Substitutions in a minibinder against glutamyl-Q tRNA(Asp) synthetase

The target is a bacterial glutamyl-Q tRNA(Asp) synthetase, a tRNA-modifying enzyme. The site spans helices, loops and a short stretch of strand, and combines several arginines with alanine- and proline-rich surfaces.

Target sequence: MIGRFAPSPTGLLHLGNARTALLAWLHARAAGGQFLVRLEDLDAERCKAQYADAQLEDLEYLGLTWDGPVVRQSERLEHYRAALTQLEAKGRVYPCTCSRADIARAAAAPHPGEEGPRYPGTCRTPAGRVAGRPQTRRFLVQEGEWAFVDEVRGPTRQDVFTAVGDFVVARADGLPSYQLAVVVDDAAQGVTHVVRGDDLLDSTPRQLQLFEALALPAPAYAHVPLVLDEDGKRLAKRHGALTVAHFRERGVAAEKLLGVLAQWSGLGDGAPVRAQALVARFSWATVSRTPPRLALSALEALR

Starting 72-residue binder: MEALKEFLAEEAERRNLKSYLVRSMDDDTGEMIEDFLAYDEDDKLVFFLGEDGELDVYNEDLKEEVKERFFR

Here is the predicted structure of the unmutated complex.
Amino acid sequence: MIGRFAPSPTGLLHLGNARTALLAWLHARAAGGQFLVRLEDLDAERCKAQYADAQLEDLEYLGLTWDGPVVRQSERLEHYRAALTQLEAKGRVYPCTCSRADIARAAAAPHPGEEGPRYPGTCRTPAGRVAGRPQTRRFLVQEGEWAFVDEVRGPTRQDVFTAVGDFVVARADGLPSYQLAVVVDDAAQGVTHVVRGDDLLDSTPRQLQLFEALALPAPAYAHVPLVLDEDGKRLAKRHGALTVAHFRERGVAAEKLLGVLAQWSGLGDGAPVRAQALVARFSWATVSRTPPRLALSALEALR
Amino acid sequence: MEALKEFLAEEAERRNLKSYLVRSMDDDTGEMIEDFLAYDEDDKLVFFLGEDGELDVYNEDLKEEVKERFFR
């Protein structure tokens, strides 16, 4: 077994990221496997070396040790270009000049809880493309239902064509999109099991089509609940007190923070604990499937 | 952004628009972001406001108001 944690260094790790990292780490170590770290640092404008350094420091502070070198996507551009060339040779990508707003204008009004408006295929023919605009590349999706069994969410299926449409795999500047980069790198690093937040559940059928089109082995998946704020909403980056670094820099013992993360996961009662001690408690049968809501006052009380 | 989002939400209510918060992926980072969209009664898009800062307004009166208030 080879698992991984693959943050983008666009900011400090919040406690939700840390909880996902803990579960990925526990899953790998409970199986006697390897745990890898990859920095998904392709966005040169938003990715900063200080964020990358802080994220690695946070993992060390929590005792979430990793195996081998940290991989950085900014150092792997030739691999993504090779994958894109392979897809081009198979006729599976085409240029697109649409913005998200263009897609929203052309699409039916969305349903609550669904990912954004479906791409309607405007640029599948050259007539739909606008001369002189920057061009992304979209993957020509295969129609029909794509299914997998998620280790947490169970049987999951989606027809990518009807739910999402053709999706971006290369940016106008030639860099890969997240969807392409993660597929190439999970395969190249031999990742066998992906644990990630369930906001990425619907990305899985798209990524499965890319694994197939590139003739790469797909991993098994487990999508875990997000940590929610007090109002039941996704954690916002504006909450500085919600970062791992906030506690690390104030000298809070990592075991106290791990106690909270374990409690949120159904692996403890909030008492301080070391990450290694949680390995024996971990299984997907014991992990809570209820999204936890954080309590700011309880977190601020940690010393 | 929050002031702009609040203004557009108020305008959507005043104009009886069908507004939505939809999940979208930031293609660069893979993070899920929220886009704020509104359609008129004929299902024509009136505005699009992305969490990443993308803004398009298709109603001319609203476009001028947004420009004057937020982008002088």
């Amino acid at each position: 077994m080879i698992g991984r944690f693959a943050p983008s260094p666009t900011g400090l790790l919040h406690l939700g990221n840390a909880r996902t990292a803990l579960l990925a780490w526990l899953h790998a170590r409970a199986a006697g496997g390897q745990f890898l770290v990859r920095l998904e640092d392709l966005d040169a404008e938003r990715c900063k070396a200080q964020y990358a350094d802080a994220q690695l420091e946070d993992l060390e502070y929590l005792g979430l040790t990793w195996d081998g070198p940290v991989v950085r996507q900014s150092e792997r551009l030739e691999h993504y270009r090779a994958a894109l060339t392979q897809l081009e040779a198979k006729g599976r990508v085409y240029p697109c000049t649409c913005s998200r707003a263009d897609i929203a204008r052309a699409a039916a009004a969305p349903h609550p809880g669904e990912e954004g408006p479906r791409y309607p295929g405007t640029c599948r023919t050259p007539a739909g493309r606008v001369a002189g605009r920057p061009q992304t590349r979209r993957f020509l999706v295969q129609e029909g239902e794509w299914a997998f069994v998620d280790e947490v969410r169970g049987p999951t299926r989606q027809d990518v064509f009807t739910a999402v449409g053709d999706f971006v795999v290369a940016r106008a500047d030639g860099l890969p999109s997240y969807q392409l980069a993660v597929v190439v790198d999970d395969a190249a690093q031999g990742v066998t099991h992906v644990v990630r937040g369930d906001d990425l559940l619907d990305s899985t059928p798209r990524q499965l089509q890319l694994f197939e089109a590139l003739a790469l082995p797909a991993p098994a998946y487990a999508h875990v609940p997000l940590v929610l704020d007090e109002d039941g909403k996704r954690l916002a980056k504006r909450h500085g007190a919600l970062t791992v670094a906030h506690f690390r820099e104030r000298g809070v013992a990592a075991e106290k923070l791990l106690g909270v993360l374990a409690q949120w996961s159904g692996l403890g009662d909030g008492a301080p604990v070391r990450a290694q001690a949680l390995v024996a408690r971990f299984s997907w049968a014991t992990v809570s499937r209820t999204p936890p809501r954080l309590a700011l006052s309880a977190l601020e009380a940690l010393r | 952004m929050e002031a702009l989002k609040e203004f557009l939400a108020e305008e959507a209510e005043r104009r009886n628009l069908k507004s939505y918060l939809v999940r979208s992926m930031d293609d660069d980072t893979g993070e899920m972001i929220e886009d704020f969209l509104a359609y008129d009664e004929d299902d024509k898009l009136v505005f699009f406001l992305g969490e990443d800062g993308e803004l398009d307004v298709y109603n001319e009166d609203l476009k001028e108001e947004v420009k004057e208030r937020f982008f002088r």

All structures and effects on binding described here are computational predictions, not measurements. Each step modifies the current lead, the best design so far, and is carried forward only where stated. Target residues are identified as such; all others belong to the binder.

1. S24E replaces a first-strand serine that only grazes target Arg100, Glu115 and Gly116. Predicted binding is essentially unchanged, and the starting design remains the current lead. Glu24 rests against target Gly116 and Pro117 but forms no salt bridge, which may explain why it adds little.

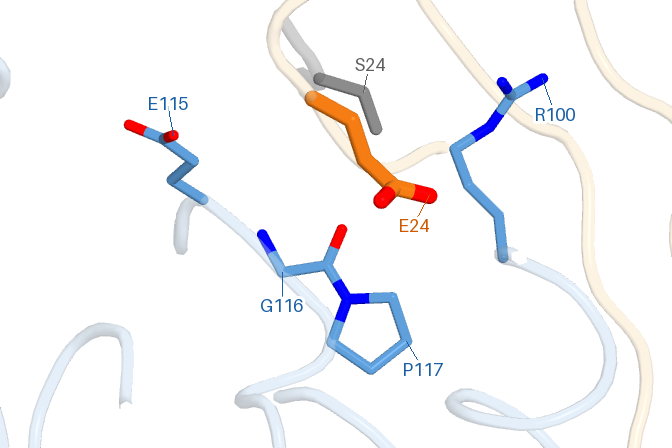
S24E near target Arg100, Glu115, Gly116 and Pro117, with the old side chain gray, the new one orange and target residues blue. Each close-up shows one of several predicted models, with close polar atoms joined by dashes; the text counts only contacts that most of the models share.

2. D28N and E34S remove two negative charges. Loop residue Asp28 forms salt bridges with target Arg46 and Arg171 but lies close to target Asp43, while second-strand Glu34 brushes target Arg234. The predicted effect is positive, and this design becomes the current lead. Asn28 stays against target Arg171 and gains a backbone hydrogen bond to target Tyr178. Met25, Asp27 and Leu37 gain contacts with target Arg206, Gln179 and Ala104, respectively. Relief of charge repulsion may let the loop settle, although neither substitution can be credited alone.

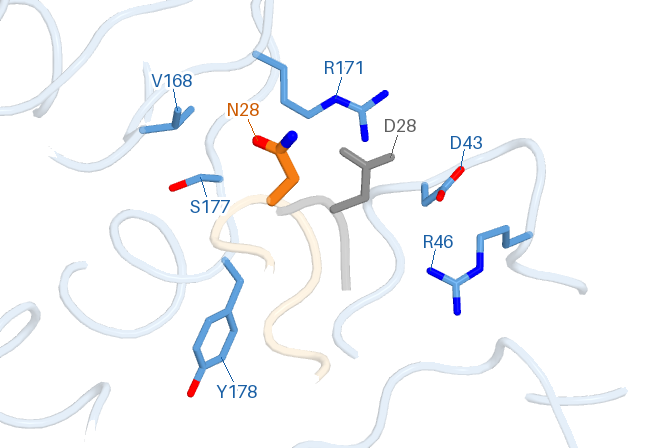
D28N with target Asp43, Arg46, Arg171 and Tyr178.

3. D27E lengthens a loop aspartate that hydrogen-bonds to target Gln179, pairs with target Arg206 and shares a backbone hydrogen bond with target Tyr178. The substitution is predicted to weaken binding. Glu27 retains only the backbone bond, and Asn28 loses its own. Since charge is conserved, the extra methylene probably misplaces the carboxylate.

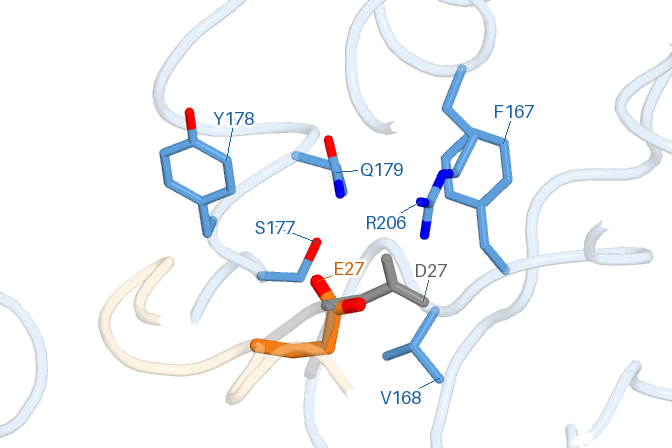
D27E with target Tyr178, Gln179 and Arg206.

4. Y58F removes the hydroxyl from a loop tyrosine lying against target Arg105. The predicted effect is neutral. Phe58 keeps the contact, suggesting that the hydroxyl is dispensable.

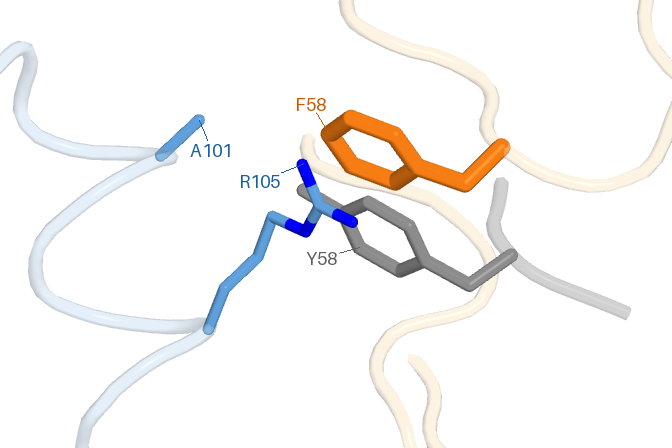
Y58F beside target Ala101 and Arg105.

5. D27P puts proline in place of the aspartate that engages target Tyr178, Gln179 and Arg206. The predicted effect is strongly negative. Pro27 contacts only target Val168. Proline lacks both a carboxylate and an amide hydrogen and restricts the backbone, so it probably cannot sustain this polar network.

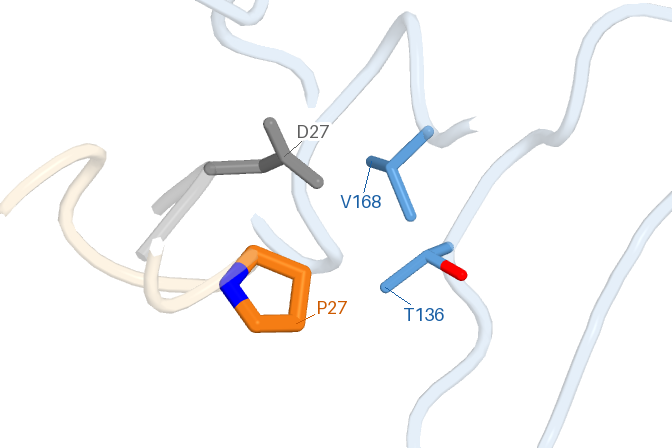
D27P near target Thr136 and Val168, with the old binder superimposed on the new pose.

6. T29S trims a loop threonine in marginal contact with target Arg46 and Tyr178. No appreciable change in binding is predicted. Ser29 is equally peripheral, so the methyl group appears unimportant.

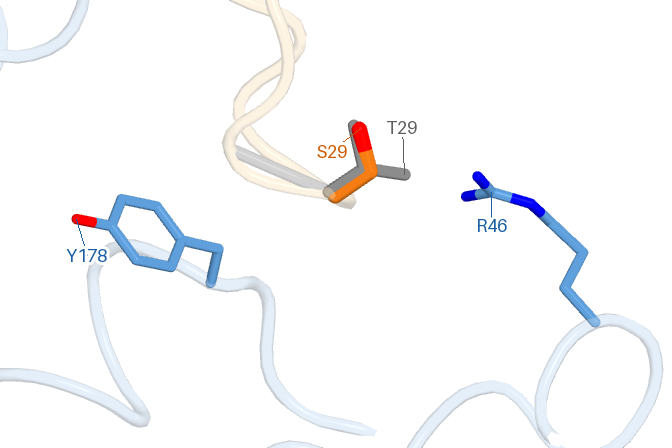
T29S with target Arg46 and Tyr178.

7. D26R reverses the charge of a first-strand residue that has no stable target contact in the current lead. Binding is predicted to weaken. Arg26 lies against target Arg46, and Asp27 loses its hydrogen bond to target Gln179. Repulsion between the arginines may disturb the adjoining loop.

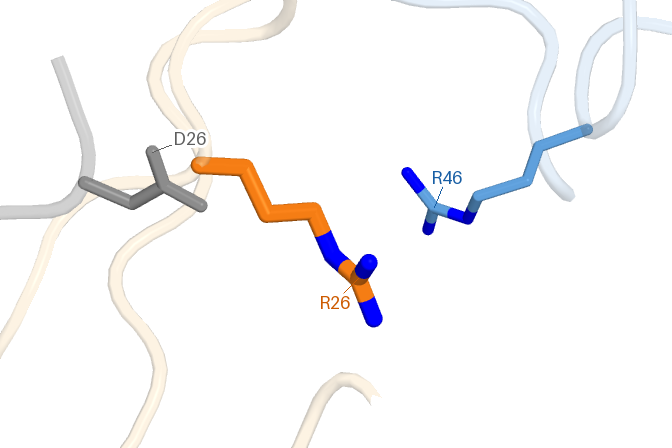
D26R beside target Arg46.

8. R23Y replaces a first-strand arginine that sits near target Arg234 and shares a backbone hydrogen bond with target Gly116. The predicted effect is negative. Tyr23 loses that bond and only skims target Glu114, Glu115 and Gly116, while Asp27 loses contacts with target Gln179. The bulky ring may shift the strand.

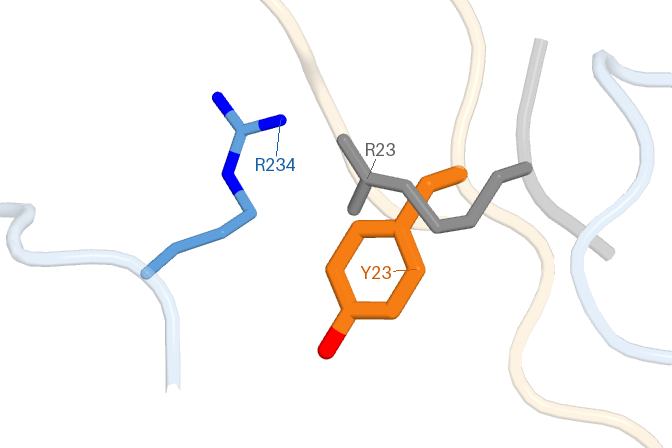
R23Y beside target Arg234.

9. D26R and D27E together replace Asp26, which lacks a stable partner, and Asp27, which engages target Tyr178, Gln179 and Arg206. The pair is predicted to weaken binding greatly. Arg26 meets the like-charged target Arg46, while Glu27 keeps the backbone bond but otherwise touches only target Val168. The penalties seen separately appear to accumulate.

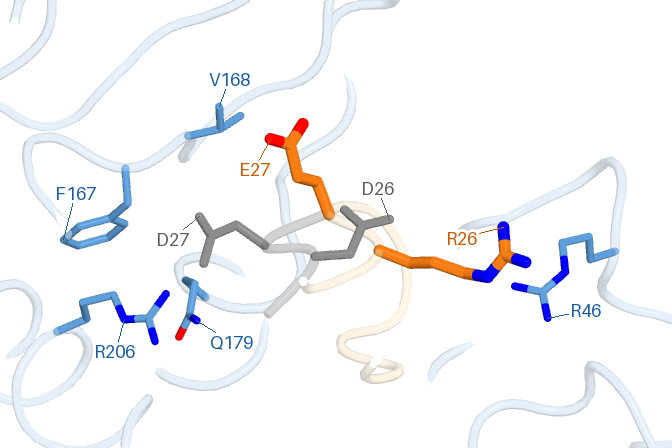
D26R and D27E with target Arg46, Val168, Gln179 and Arg206.

10. G30L adds a large side chain to a second-strand position that lightly touches target Tyr178 and Leu200. A large negative effect is predicted. Leu30 presses against target Tyr178, but Met25 loses target Arg206 and Asp27 loses its hydrogen bond to target Gln179. The added bulk probably prevents the loop from seating closely.

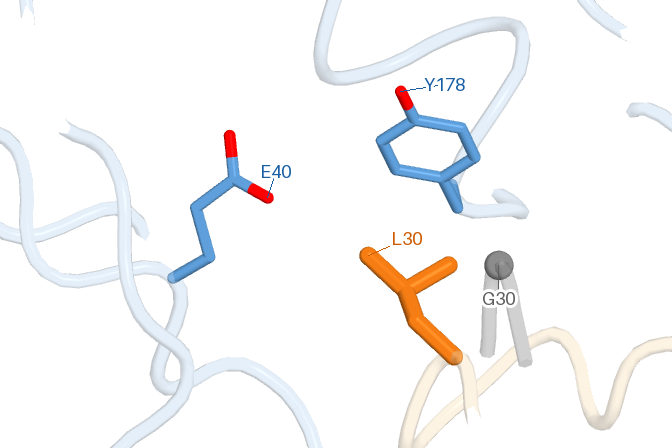
G30L with target Glu40 and Tyr178.

11. R23E reverses the charge of the arginine near target Arg234, whose backbone bonds to target Gly116. Predicted binding stays about the same. Glu23 preserves the backbone bond and adds a salt bridge to target Arg234. Taken with R23Y, this suggests that the backbone contact matters more than charge here.

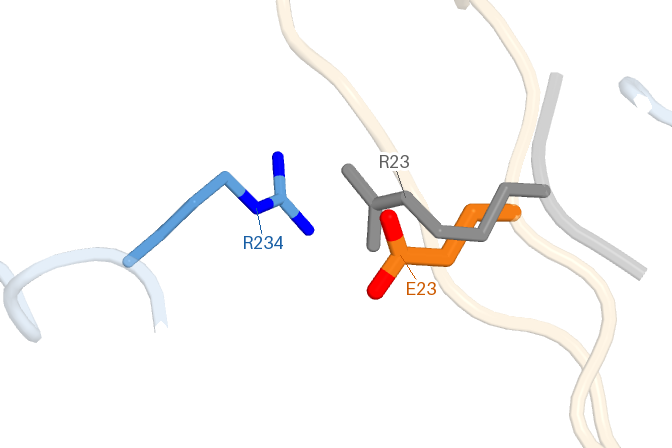
R23E beside target Arg234.

12. M25Q is combined with D27E. First-strand Met25 touches target Arg206 and bonds through its backbone to target Glu115, while Asp27 engages target Tyr178, Gln179 and Arg206. The predicted effect is negative. Gln25 hydrogen-bonds to target Gln179 and Ser203, but Glu27 again loses the aspartate's side-chain interactions. The new bonds apparently fail to compensate; the effect of M25Q alone is unknown.

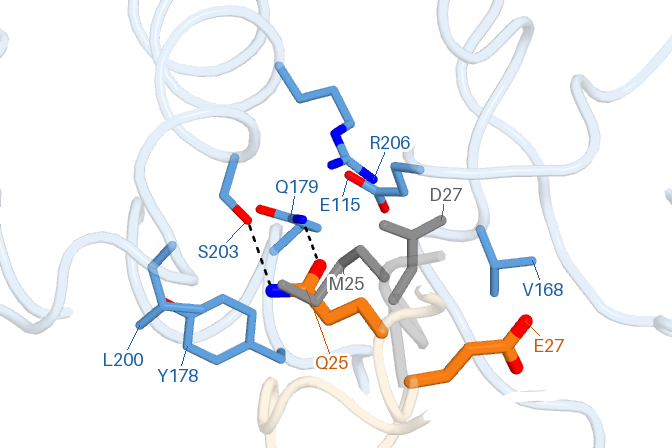
M25Q and D27E with target Glu115, Tyr178, Gln179, Ser203 and Arg206.

13. G30S and L37M alter the second strand, where Gly30 grazes target Tyr178 and Leu200, and Leu37 rests on target Ala104. Together they are predicted to weaken binding. Ser30 contacts target Tyr178, Met37 scarcely reaches the target, and Met25 and Asp27 lose contacts as they do with G30L. That resemblance suggests crowding at position 30, although this step does not separate the substitutions.

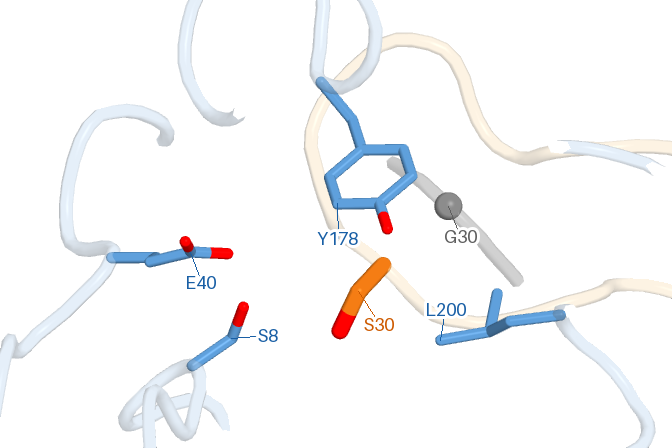
G30S with target Ser8, Glu40, Tyr178 and Leu200.

14. Y58R replaces the loop tyrosine lying against target Arg105. The substitution is predicted to strengthen binding and enters the current lead. Arg58 keeps the contact despite the like charges, so its own interactions do not explain the gain. A small repositioning may contribute, since Asp27 and Glu54 gain hydrogen bonds to the backbones of target Gln179 and Ala101, respectively.

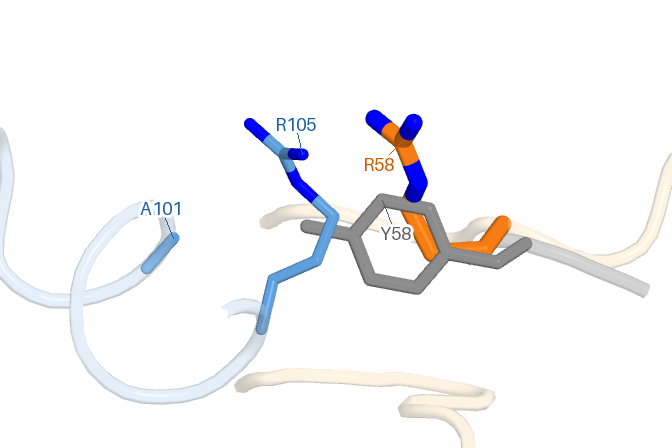
Y58R beside target Ala101 and Arg105.

15. L37M alone replaces a leucine that now only brushes target Ala104 and Pro117. The predicted effect is positive, and the substitution is carried forward. Met37 settles against target Ala104, perhaps because its longer, flexible chain reaches this small nonpolar residue more easily. This further implicates G30S in step 13, although the backgrounds differ.

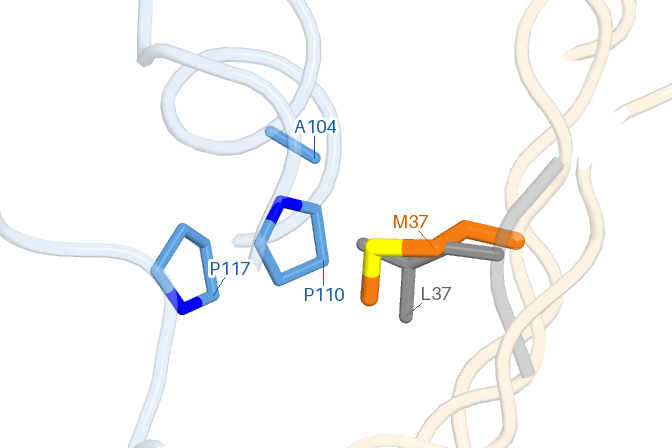
L37M with target Ala104, Pro110 and Pro117.

16. D26R is applied to the updated current lead, in which Asp26 still has no stable partner. Binding is predicted to weaken sharply. Arg26 again meets target Arg46, and Met25 loses target Glu115, Leu200 and Arg206. Repulsion plausibly displaces this end of the strand.

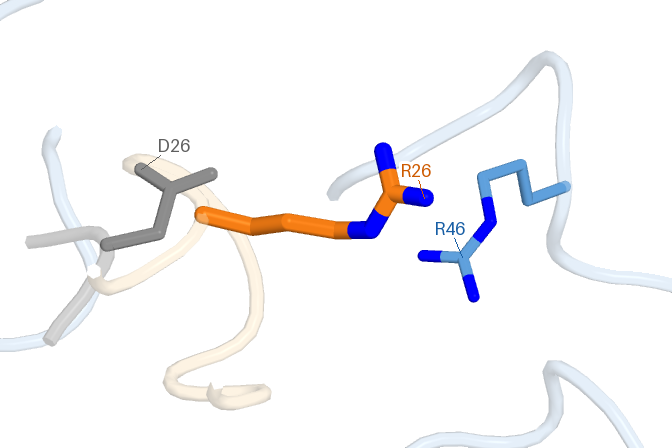
D26R next to target Arg46.

17. D27E and G30S replace the aspartate bonded to target Tyr178, Gln179 and Arg206 and the glycine skimming target Tyr178 and Leu200. The predicted effect is strongly negative. Glu27 makes only glancing contact with target Val168 and Arg171, Ser30 abuts target Tyr178, and Asn28 loses its backbone bond. Enlarging both residues probably unseats the loop.

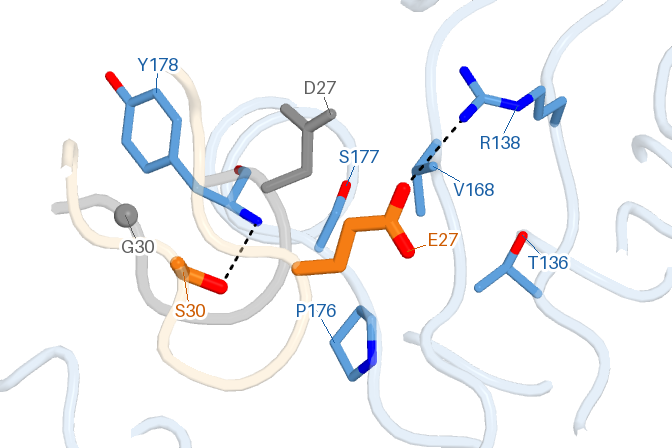
D27E and G30S near target Val168, Ser177 and Tyr178, with the old binder superimposed on the new pose.

The best design comes from step 15 and carries D28N, E34S, L37M and Y58R. It is predicted to bind far better than the starting design, and its interface is modelled with confidence.

Final sequence: MEALKEFLAEEAERRNLKSYLVRSMDDNTGEMISDFMAYDEDDKLVFFLGEDGELDVRNEDLKEEVKERFFR

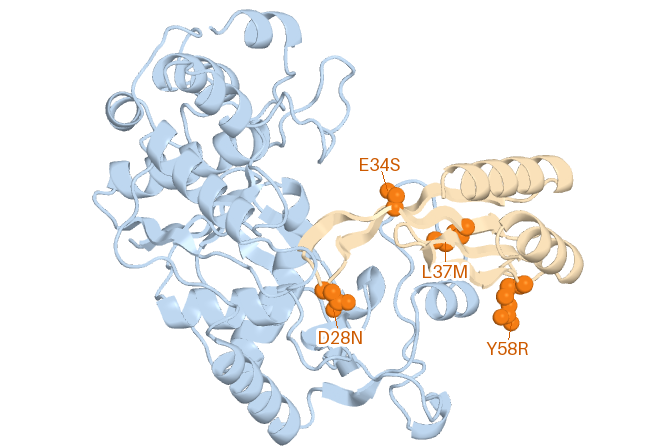
The final complex, with the target pale blue, the binder pale orange and substituted side chains as orange spheres.

The predictions favor a binder loop seated closely against target Tyr178, Gln179 and Arg206. This calls for the short carboxylate of Asp27 and the absence of a side chain at Gly30. Neutral Asn28 appears to suit the surface near target Asp43, although it is tested only with Ser34. Alongside the loop, Met25 lies on target Leu200 and Arg206, and position 23 bonds through its backbone to target Gly116 as either arginine or glutamate.

Around target Ala101, Ala104, Ala109 and Pro110, the models favor nonpolar packing, with methionine preferred to leucine at position 37. Val22, Tyr39, Leu45 and Phe48 also cover this surface, and Asp35, Asp52 and Asp56 supply negative charge for target Arg100 and Arg105, though none of these is varied. Arginine is favored at position 58 for reasons that remain unclear.

The predictions argue against arginine at binder position 26, tyrosine at 23, glutamate or proline at 27, and added bulk at 30. At this site, a new contact seldom appears to repay the loss of the loop's existing hydrogen bonds.